Substitutions in a nanobody designed against a Thermotogota adenylyltransferase

The starting design was a nanobody (VHH) that sat against a probable nicotinate-nucleotide adenylyltransferase from a Thermotogota bacterium, using all three CDRs and part of its framework. All structures and outcomes were computed, and none was measured experimentally.

Target sequence: MYGIFGGSFNPPHNAHVVIGTLAVEVLHLEKLYVVPSYAPPHKTTTCLAPFEKRLLWVKKAFSKVKKVEVVDIESTLPTPSYALRTIEWFEKNVGKEICFLVGEDALSYLEKWYRYRELLGKVRSIAVYPRYCNKPFEEHARSVLKDLYSKIVWLDLPIIQLSATRIRERAKKGLPINGMVPESIEESVLTYYKGASVNGGP

Starting nanobody: QVQLVESGGGLVRTGGSLRLSCAASGSGVGINLVKWYRQAPGLQREWIATINDDGDVYYASSVEGRFTGSRENEETVYLYLNNLEPEDTAVYYCEVFIASRGRFYWGQGTQVTVSS

Predicted starting complex, target first:
């Protein structure tokens, strides 16, 4: 069984690294594939760093994590970057024993993902790491997924309240991000988002 | 204690654009997740977009490619409505999760009217 850990990683942060490391252990994964999204469904007015920069950041962030491989396959797939297309690629090219790793906030909109029933049929499980106390999205997920909720596996992992939004806001203000992102990407992340704020001028 | 205010609605012609905002205020308040809905007269409330804590956005097929969600900061999110059609006429609502309160909050709604 192997895992897929998708996201924009805008930027990647230490919660991603901790969750990826612990998920490999708790799920007994042979490998975890970290898959930065190439063309997320919205592109017109975001602070989204270029794909090549996010890919480089993720590679550096996970470079020392055993059993983790960063892959850029979404750059070769049709856009927008739907999770189902990524899963289909892995099913064909790697194997059928797929564990798809998501944060618990994804449970609030998983039923809205492109062809989500087909997606749930292709994975062995959706592994959910907690992000907030008291599982605020569990009731919604049970209600909308019904019998498909049997695909949900909650991970007993620490709650780490970091977010890419907060990190980007700090960087734009020139505030420290030490300990929030891996040291190997810290300067690049700070410089990029600080520069993005300045480039909003005439 | 928490106030949630939607704004940016109005009257616009077919093909026009609007920017909706959803802003939370209160001591130590930040939006962790927002869902945008709309409700046309006589219809059920329709989910149209979700913006998560990391700023990733997911869209209903009915609005994908025309609407864009974004986060300004921890307290404010936007929904850009482009290429508007009369069928987009509705009251637009935001529902937010605020982790520091452990609760969901609804905005009051903002009217969008698209004329021919």
């Amino acid at each position: 069984m192997y895992g897929i850990f998708g996201g924009s990683f805008n930027p990647p942060h230490n919660a991603h690294v901790v969750i990826g490391t612990l998920a490999v252990e708790v799920l007994h994964l042979e490998k975890l594939y970290v898959v930065p999204s190439y063309a997320p469904p919205h592109k017109t007015t975001t602070c989204l760093a270029p794909f090549e920069k996010r890919l480089l950041w993720v590679k550096k962030a996970f470079s020392k994590v055993k059993k983790v491989e960063v892959v850029d396959i979404e750059s070769t797939l049709p856009t927008p970057s739907y999770a189902l297309r990524t899963i289909e690629w892995f099913e064909k090219n790697v194997g059928k024993e797929i564990c798809f790793l998501v944060g618990e906030d994804a449970l609030s909109y998983l039923e809205k993902w492109y062809r989500y029933r087909e997606l749930l049929g292709k994975v062995r499980s959706i592994a959910v790491y907690p992000r907030y106390c008291n599982k605020p999205f569990e009731e919604h997920a049970r209600s909308v997924l019904k019998d498909l909720y049997s695909k949900i596996v909650w991970l007993d992992l620490p709650i780490i309240q970091l977010s890419a939004t907060r990190i980007r806001e700090r960087a734009k203000k020139g505030l420290p991000i030490n300990g929030m992102v891996p040291e190997s990407i810290e300067e690049s992340v700070l410089t990029y988002y600080k520069g993005a704020s300045v480039n909003g001028g005439p | 204690q928490v106030q949630l205010v939607e704004s940016g609605g109005g009257l616009v012609r077919t093909g026009g654009s609007l920017r909706l905002s959803c802003a939370a205020s209160g001591s130590g308040v930040g939006i962790n997740l927002v869902k945008w809905y709309r409700q046309a007269p006589g219809l059920q409330r329709e989910w149209i977009a979700t913006i998560n804590d990391d700023g990733d956005v997911y869209y209903a097929s009915s609005v994908e490619g025309r609407f864009t969600g974004s986060r300004e900061n921890e307290e404010t999110v936007y929904l850009y409505l482009n290429n508007l059609e009369p069928e987009d006429t509705a009251v637009y609502y935001c529902e937010v999760f605020i982790a520091s309160r452990g609760r969901f909050y609804w905005g009051q709604g903002t009217q969008v009217t698209v004329s021919s």

Numbering is sequential along each chain and follows no antibody scheme. In CDR2, D54 formed a salt bridge with target R131 and hydrogen bonds with target A164 and R168, while D53 bonded to target Y132 and T165. Nanobody N52 and Y58 lay against target Y109. Target Y132, P136 and F137 formed a largely nonpolar patch, covered by N32 and L33 of CDR1 and by F97, A99 and F104 of CDR3. Nanobody K35, W47 and E74 met target S108, K112 and R166, respectively. Each mutant was made from, and compared with, the best design so far, called the working design.

The first mutant, D53E with A99V, came out behind in the prediction. The longer glutamate kept the bonds to target Y132 and T165 and reached R131 in a salt bridge, and the valine still lay on target Y132. However, nanobody N32 left target Y132 and nanobody F104 left target P136, losses that may have outweighed the new charge pair.

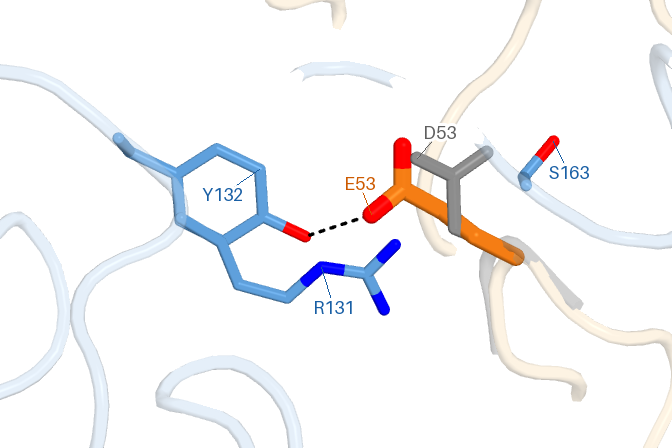
D53E beside target R131, Y132 and S163, with the old side chain gray, the new one orange and target residues blue. Here and below, any dashes link polar atoms that lie close in one sampled model; the text follows the consensus of the predictions, so the two can differ.

With G55D and F97R, the modelled interface deteriorated sharply. The aspartate gained a hydrogen bond to target N10 and a salt bridge with R168, but the arginine retained only Y132 of the target patch, and the nanobody shifted. A charged side chain probably covered that surface poorly, although the two substitutions were not separated.

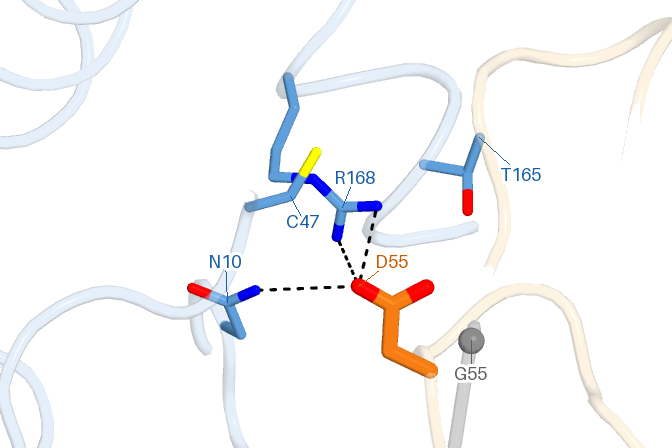
G55D among target N10, C47, T165 and R168.

Y59W, in CDR2, outperformed the starting design in silico and became the working design. The tyrosine had made no lasting contact, whereas the larger indole rested against target H42. This added packing plausibly explained the gain, which came even though nanobody N52 stopped packing against target Y109 and framework E75 approached the like-charged target E169.

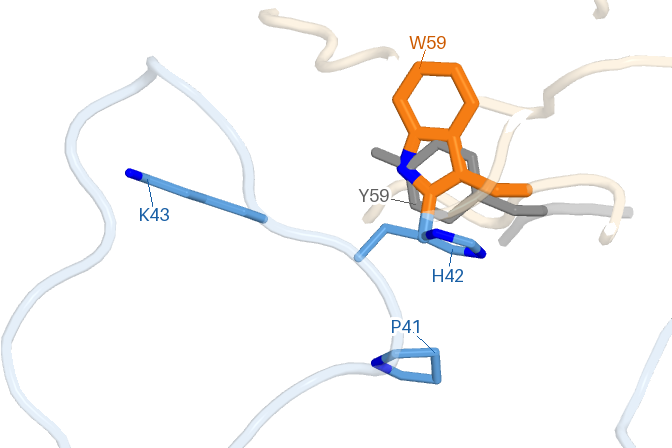
Y59W next to target P41, H42 and K43.

Predicted affinity was much lower for G55Y with F104L. In the working design, the glycine backbone bonded to target T165; the tyrosine lost that bond and leaned on target T46. The leucine only grazed target F137, where phenylalanine had covered both P136 and F137. Added bulk in CDR2, reduced coverage by CDR3, or both could have been responsible.

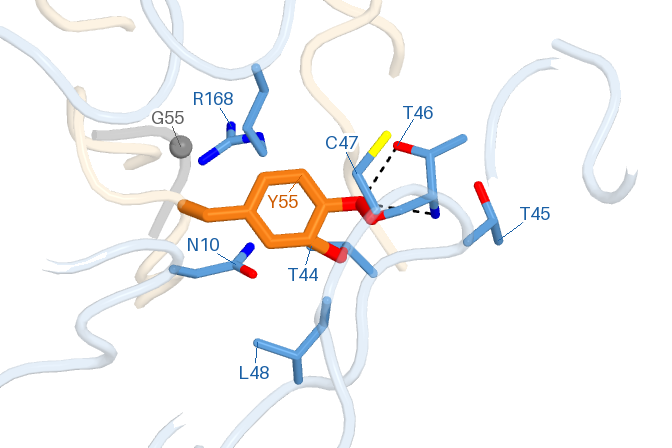
G55Y with nearby target residues, including N10, T46 and R168.

The combination of D54E, D56E and F97H fell far behind in the prediction. The acids kept their charge but grew longer: E54 bonded to target H13 and lacked the R131 salt bridge, while E56 kept a bond to target S8 and reached H42. The histidine gave up target P136 and F137. The nanobody also moved, and its K35 separated from target S108.

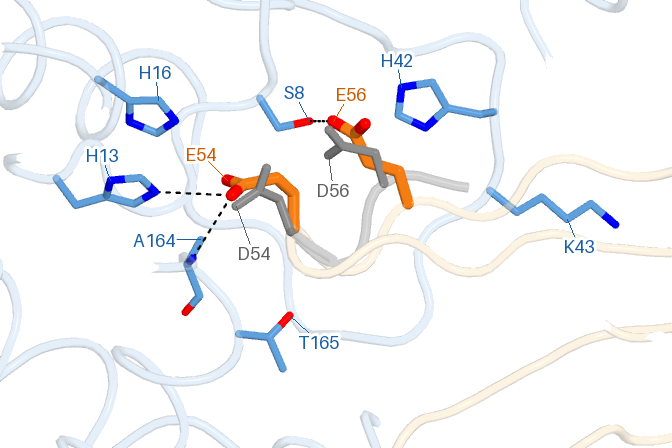
D54E and D56E near target S8, H13, H42 and A164.

G55R with F97I underperformed by a wide margin in silico. No reliable placement of the nanobody emerged, so new contacts could not explain the result. The replaced residues had supplied a backbone bond to target T165 and aromatic cover for target Y132, P136 and F137.

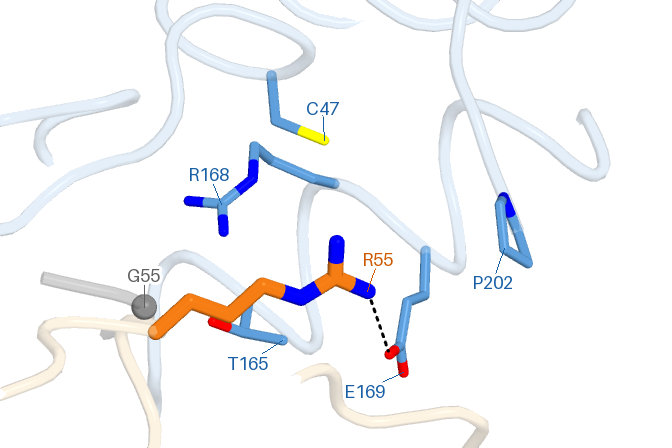
G55R with target C47, T165, R168, E169 and P202.

Introducing D56T and Y58L made the modelled interface deteriorate markedly. Threonine lost the aspartate's hydrogen bond to target S8, whereas leucine preserved the tyrosine's packing against target Y109 and W113 and added K112. Nanobody N52 and D53 also lost bonds to target D105 and Y132, respectively, suggesting that the cost lay in the polar contacts of CDR2.

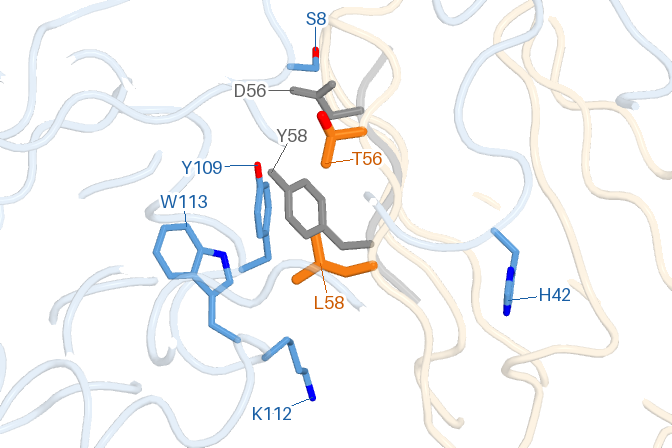
Y58L and D56T beside target S8, H42, Y109, K112 and W113.

For F97L with A99Q, predicted affinity was lower. The glutamine stayed on target Y132, reached Q161 and bonded to the backbone of C133. The leucine, though hydrophobic, no longer spanned target P136 and F137, and nanobody K35 lost its hold on target S108. The new contacts apparently did not make up for these losses.

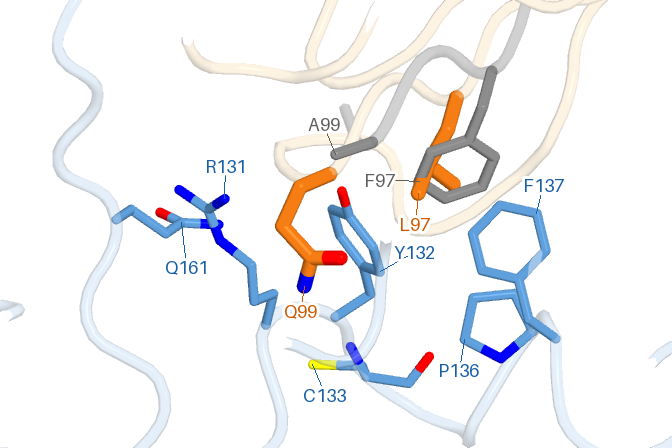
F97L and A99Q with target Y132, C133, P136, F137 and Q161.

A mutant carrying N52L and G55Y came out far behind in the prediction. Leucine traded a hydrogen bond to target D105 for packing against Y109, and tyrosine gave up the backbone bond to target T165 while scarcely reaching T46 and R168. Between them, nanobody D54 lost its contacts with target R131 and A164, showing how substitutions can disturb an unchanged neighbour.

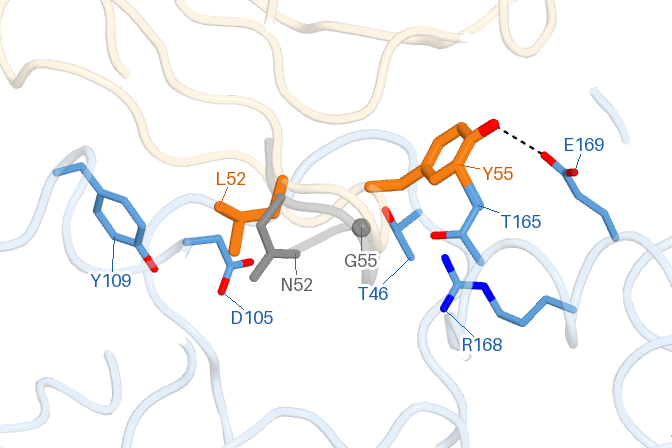
G55Y and N52L near target T46, D105, Y109, T165 and R168.

With V34A and Y58E, the modelled interface improved, and both were carried forward. Position 34 in CDR1 had no stable target contact before or after, and the glutamate lay on target Y109 and W113 as the tyrosine had, so this packing did not require a ring. Elsewhere, nanobody D53 gained a salt bridge with target R131, and framework S70 bonded to target T45. The benefit may have been indirect and could not be assigned to either substitution.

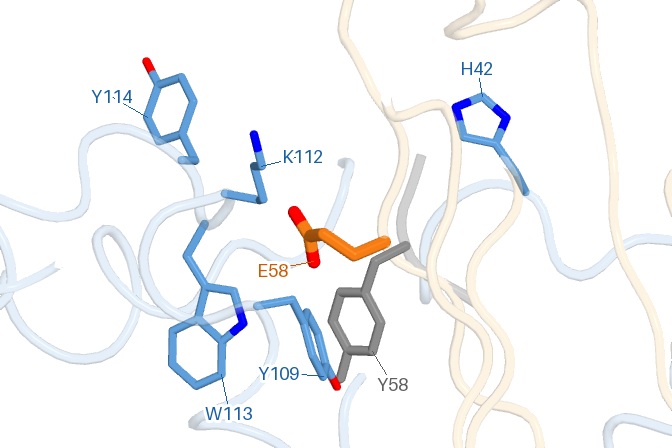
Y58E among target H42, Y109, K112, W113 and Y114.

Together, K35R, D56N and F97V gave a much lower predicted affinity. Arginine lay on target F137 instead of bonding to the S108 backbone, and asparagine bonded to target T44 instead of S8. The smaller valine kept target Y132 and F137 but missed P136. Nanobody E58 and W59 also came away from target W113 and H42, so the losses were widely spread.

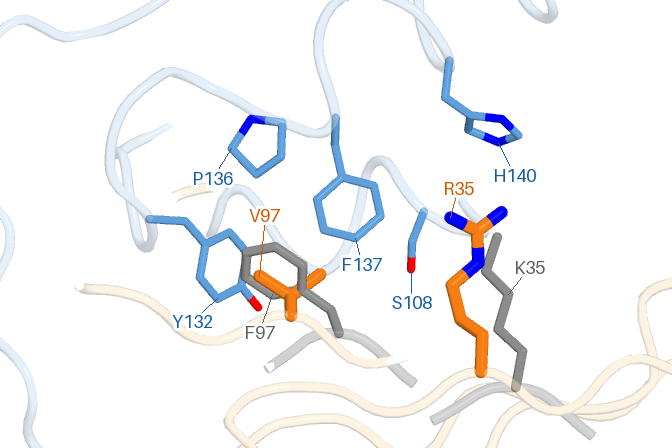
F97V and K35R beside target S108, Y132, P136, F137 and H140.

The G30S, N52D and G102K mutant came out ahead in the prediction and became the working design. The substituted residues explained little: S30 made no persistent contact, D52 merely brushed target D105, to which the asparagine had bonded, and K102 hardly reached target N134. The nanobody settled differently, however, with D54 gaining a hydrogen bond to target H16 and the D53 backbone gaining one to target S163. These may have offset the approach of D53 to the acidic target D105 and the loss of contacts such as that between W59 and target H42.

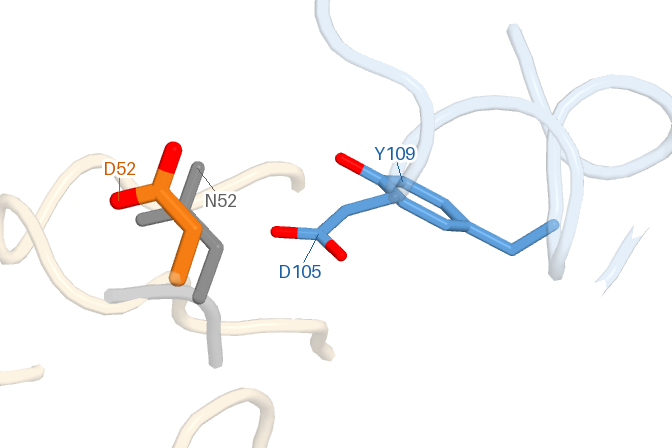
N52D next to target D105 and Y109.

L33I, D54Y and F97M together underperformed severely in silico. The complex was too uncertain for its contacts to be read. In the working design, L33 had rested on target D105, D54 had bonded to target H13, H16, A164 and R168, and F97 had covered the nonpolar patch, so an interface residue in every CDR was altered at once.

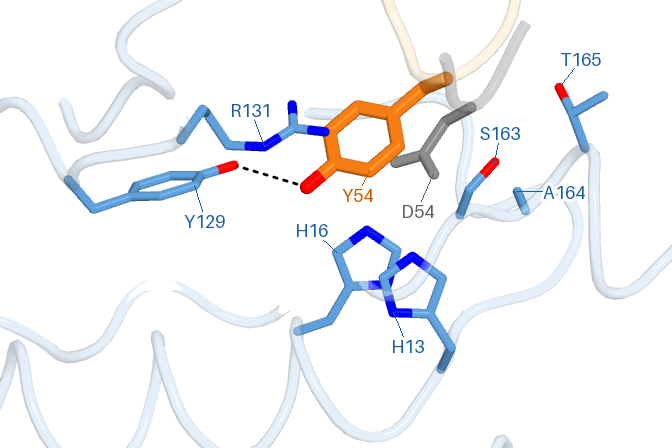
D54Y with surrounding target residues, including H13, H16, R131 and A164.

Predicted affinity was far lower with D53Y, D54W and F97S, and this mutant also had no dependable binding orientation. Bulky aromatics replaced the acids that had engaged target R131, H13 and H16, while a small polar residue replaced the CDR3 ring. Both regions were probably compromised.

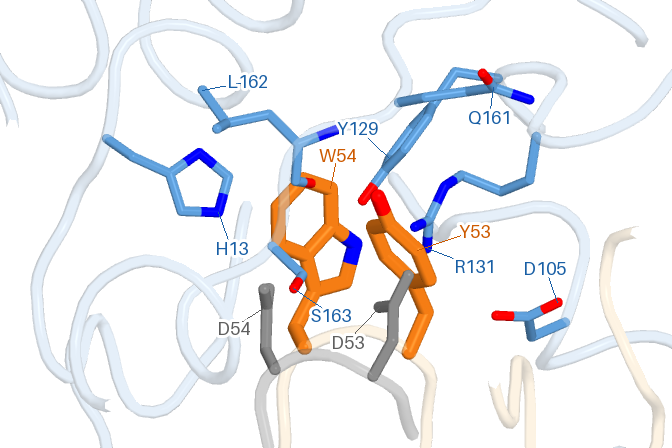
D54W and D53Y, laid onto the working design's pose, near target H13, D105, Y129, R131 and S163.

D54I with F104S came out far behind in the prediction, and its position on the target remained unresolved. An isoleucine side chain cannot reproduce the aspartate's hydrogen bonds to target H13 and H16, and serine offers little surface to target F137. Either loss could have contributed.

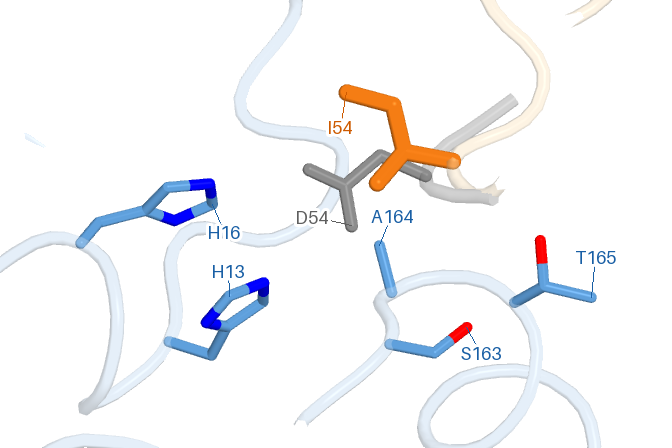
D54I among target H13, H16, S163, A164 and T165.

The modelled interface deteriorated greatly with D54S and G55L. Serine retained none of the aspartate's contacts and bonded only through its backbone to target S8. Leucine packed against target C47 and R168, but this evidently did not compensate, and nanobody D53 lost its backbone bond to target S163.

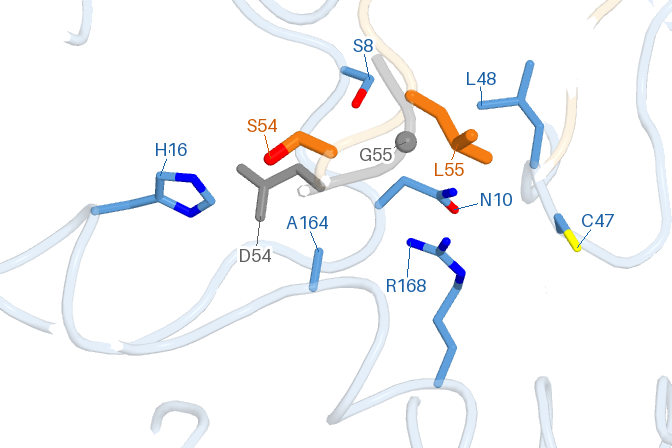
D54S and G55L near target S8, H16, C47, A164 and R168.

On its own, D54W gave a much lower predicted affinity. The indole packed broadly against target H13, A15, H16, Y129 and R131 and bonded to the L162 backbone. However, the aspartate's hydrogen bonds to target H13, H16, A164 and R168 were gone, as were those between nanobody D53 and target T165. This isolated substitution suggested that the site favored a compact, charged hydrogen-bond acceptor over extensive packing.

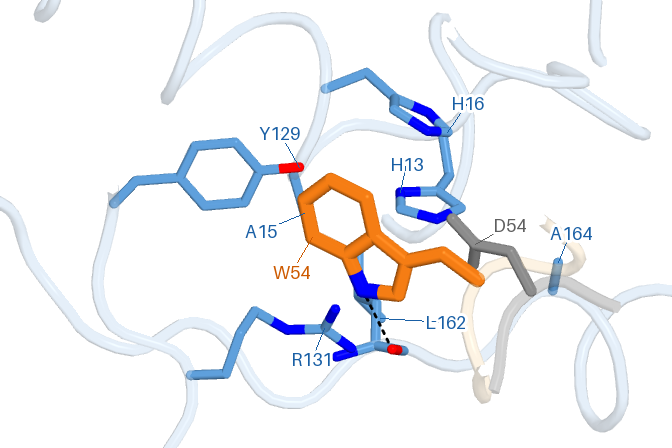
D54W among target H13, A15, H16, Y129, R131, L162 and A164.

The best design overall carried G30S, V34A, N52D, Y58E, Y59W and G102K. It far outperformed the starting design in silico, and its interface was modelled with confidence.

Final nanobody: QVQLVESGGGLVRTGGSLRLSCAASGSGVSINLAKWYRQAPGLQREWIATIDDDGDVEWASSVEGRFTGSRENEETVYLYLNNLEPEDTAVYYCEVFIASRKRFYWGQGTQVTVSS

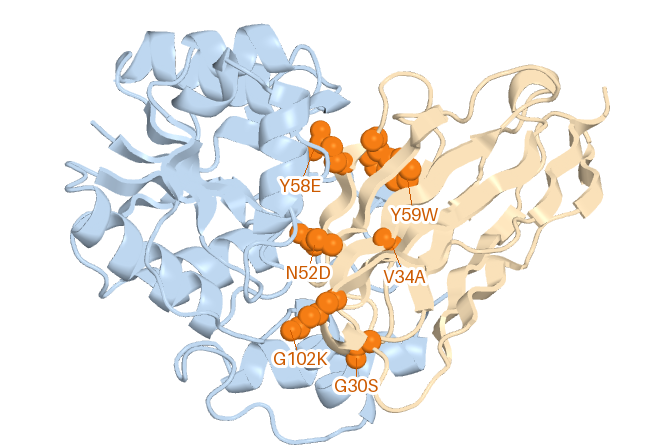
The final complex, with the target pale blue, the nanobody pale orange and side chains that differ from the start as orange spheres.

Overall, the predictions favored a binder that met this target with a compact, acidic CDR2 and an aromatic CDR3. The clearest preference was for aspartate at position 54, facing target H13, H16 and A164. Every mutant that replaced it fell far behind, whether the new residue was aromatic, aliphatic, small or a longer acid. Around it, the favored residues were D53 against target R131, S163 and T165, glycine at 55, and D56 against target S8. In CDR3 they were F97, spanning target Y132, P136 and F137, and F104 against target F137, while K35 in CDR1 held target S108. Apart from position 54, these sites were changed only in combinations, so their individual importance is less certain.

Positions 52, 58 and 59 were more adaptable. Glutamate at 58 preserved the packing against target Y109 and W113, and tryptophan at 59 helped when introduced, although its contact with target H42 did not persist. The predictions argued against adding a side chain at 55, replacing the CDR3 phenylalanines with smaller, flexible or polar residues, and trading the hydrogen bonds of CDR2 for extra packing.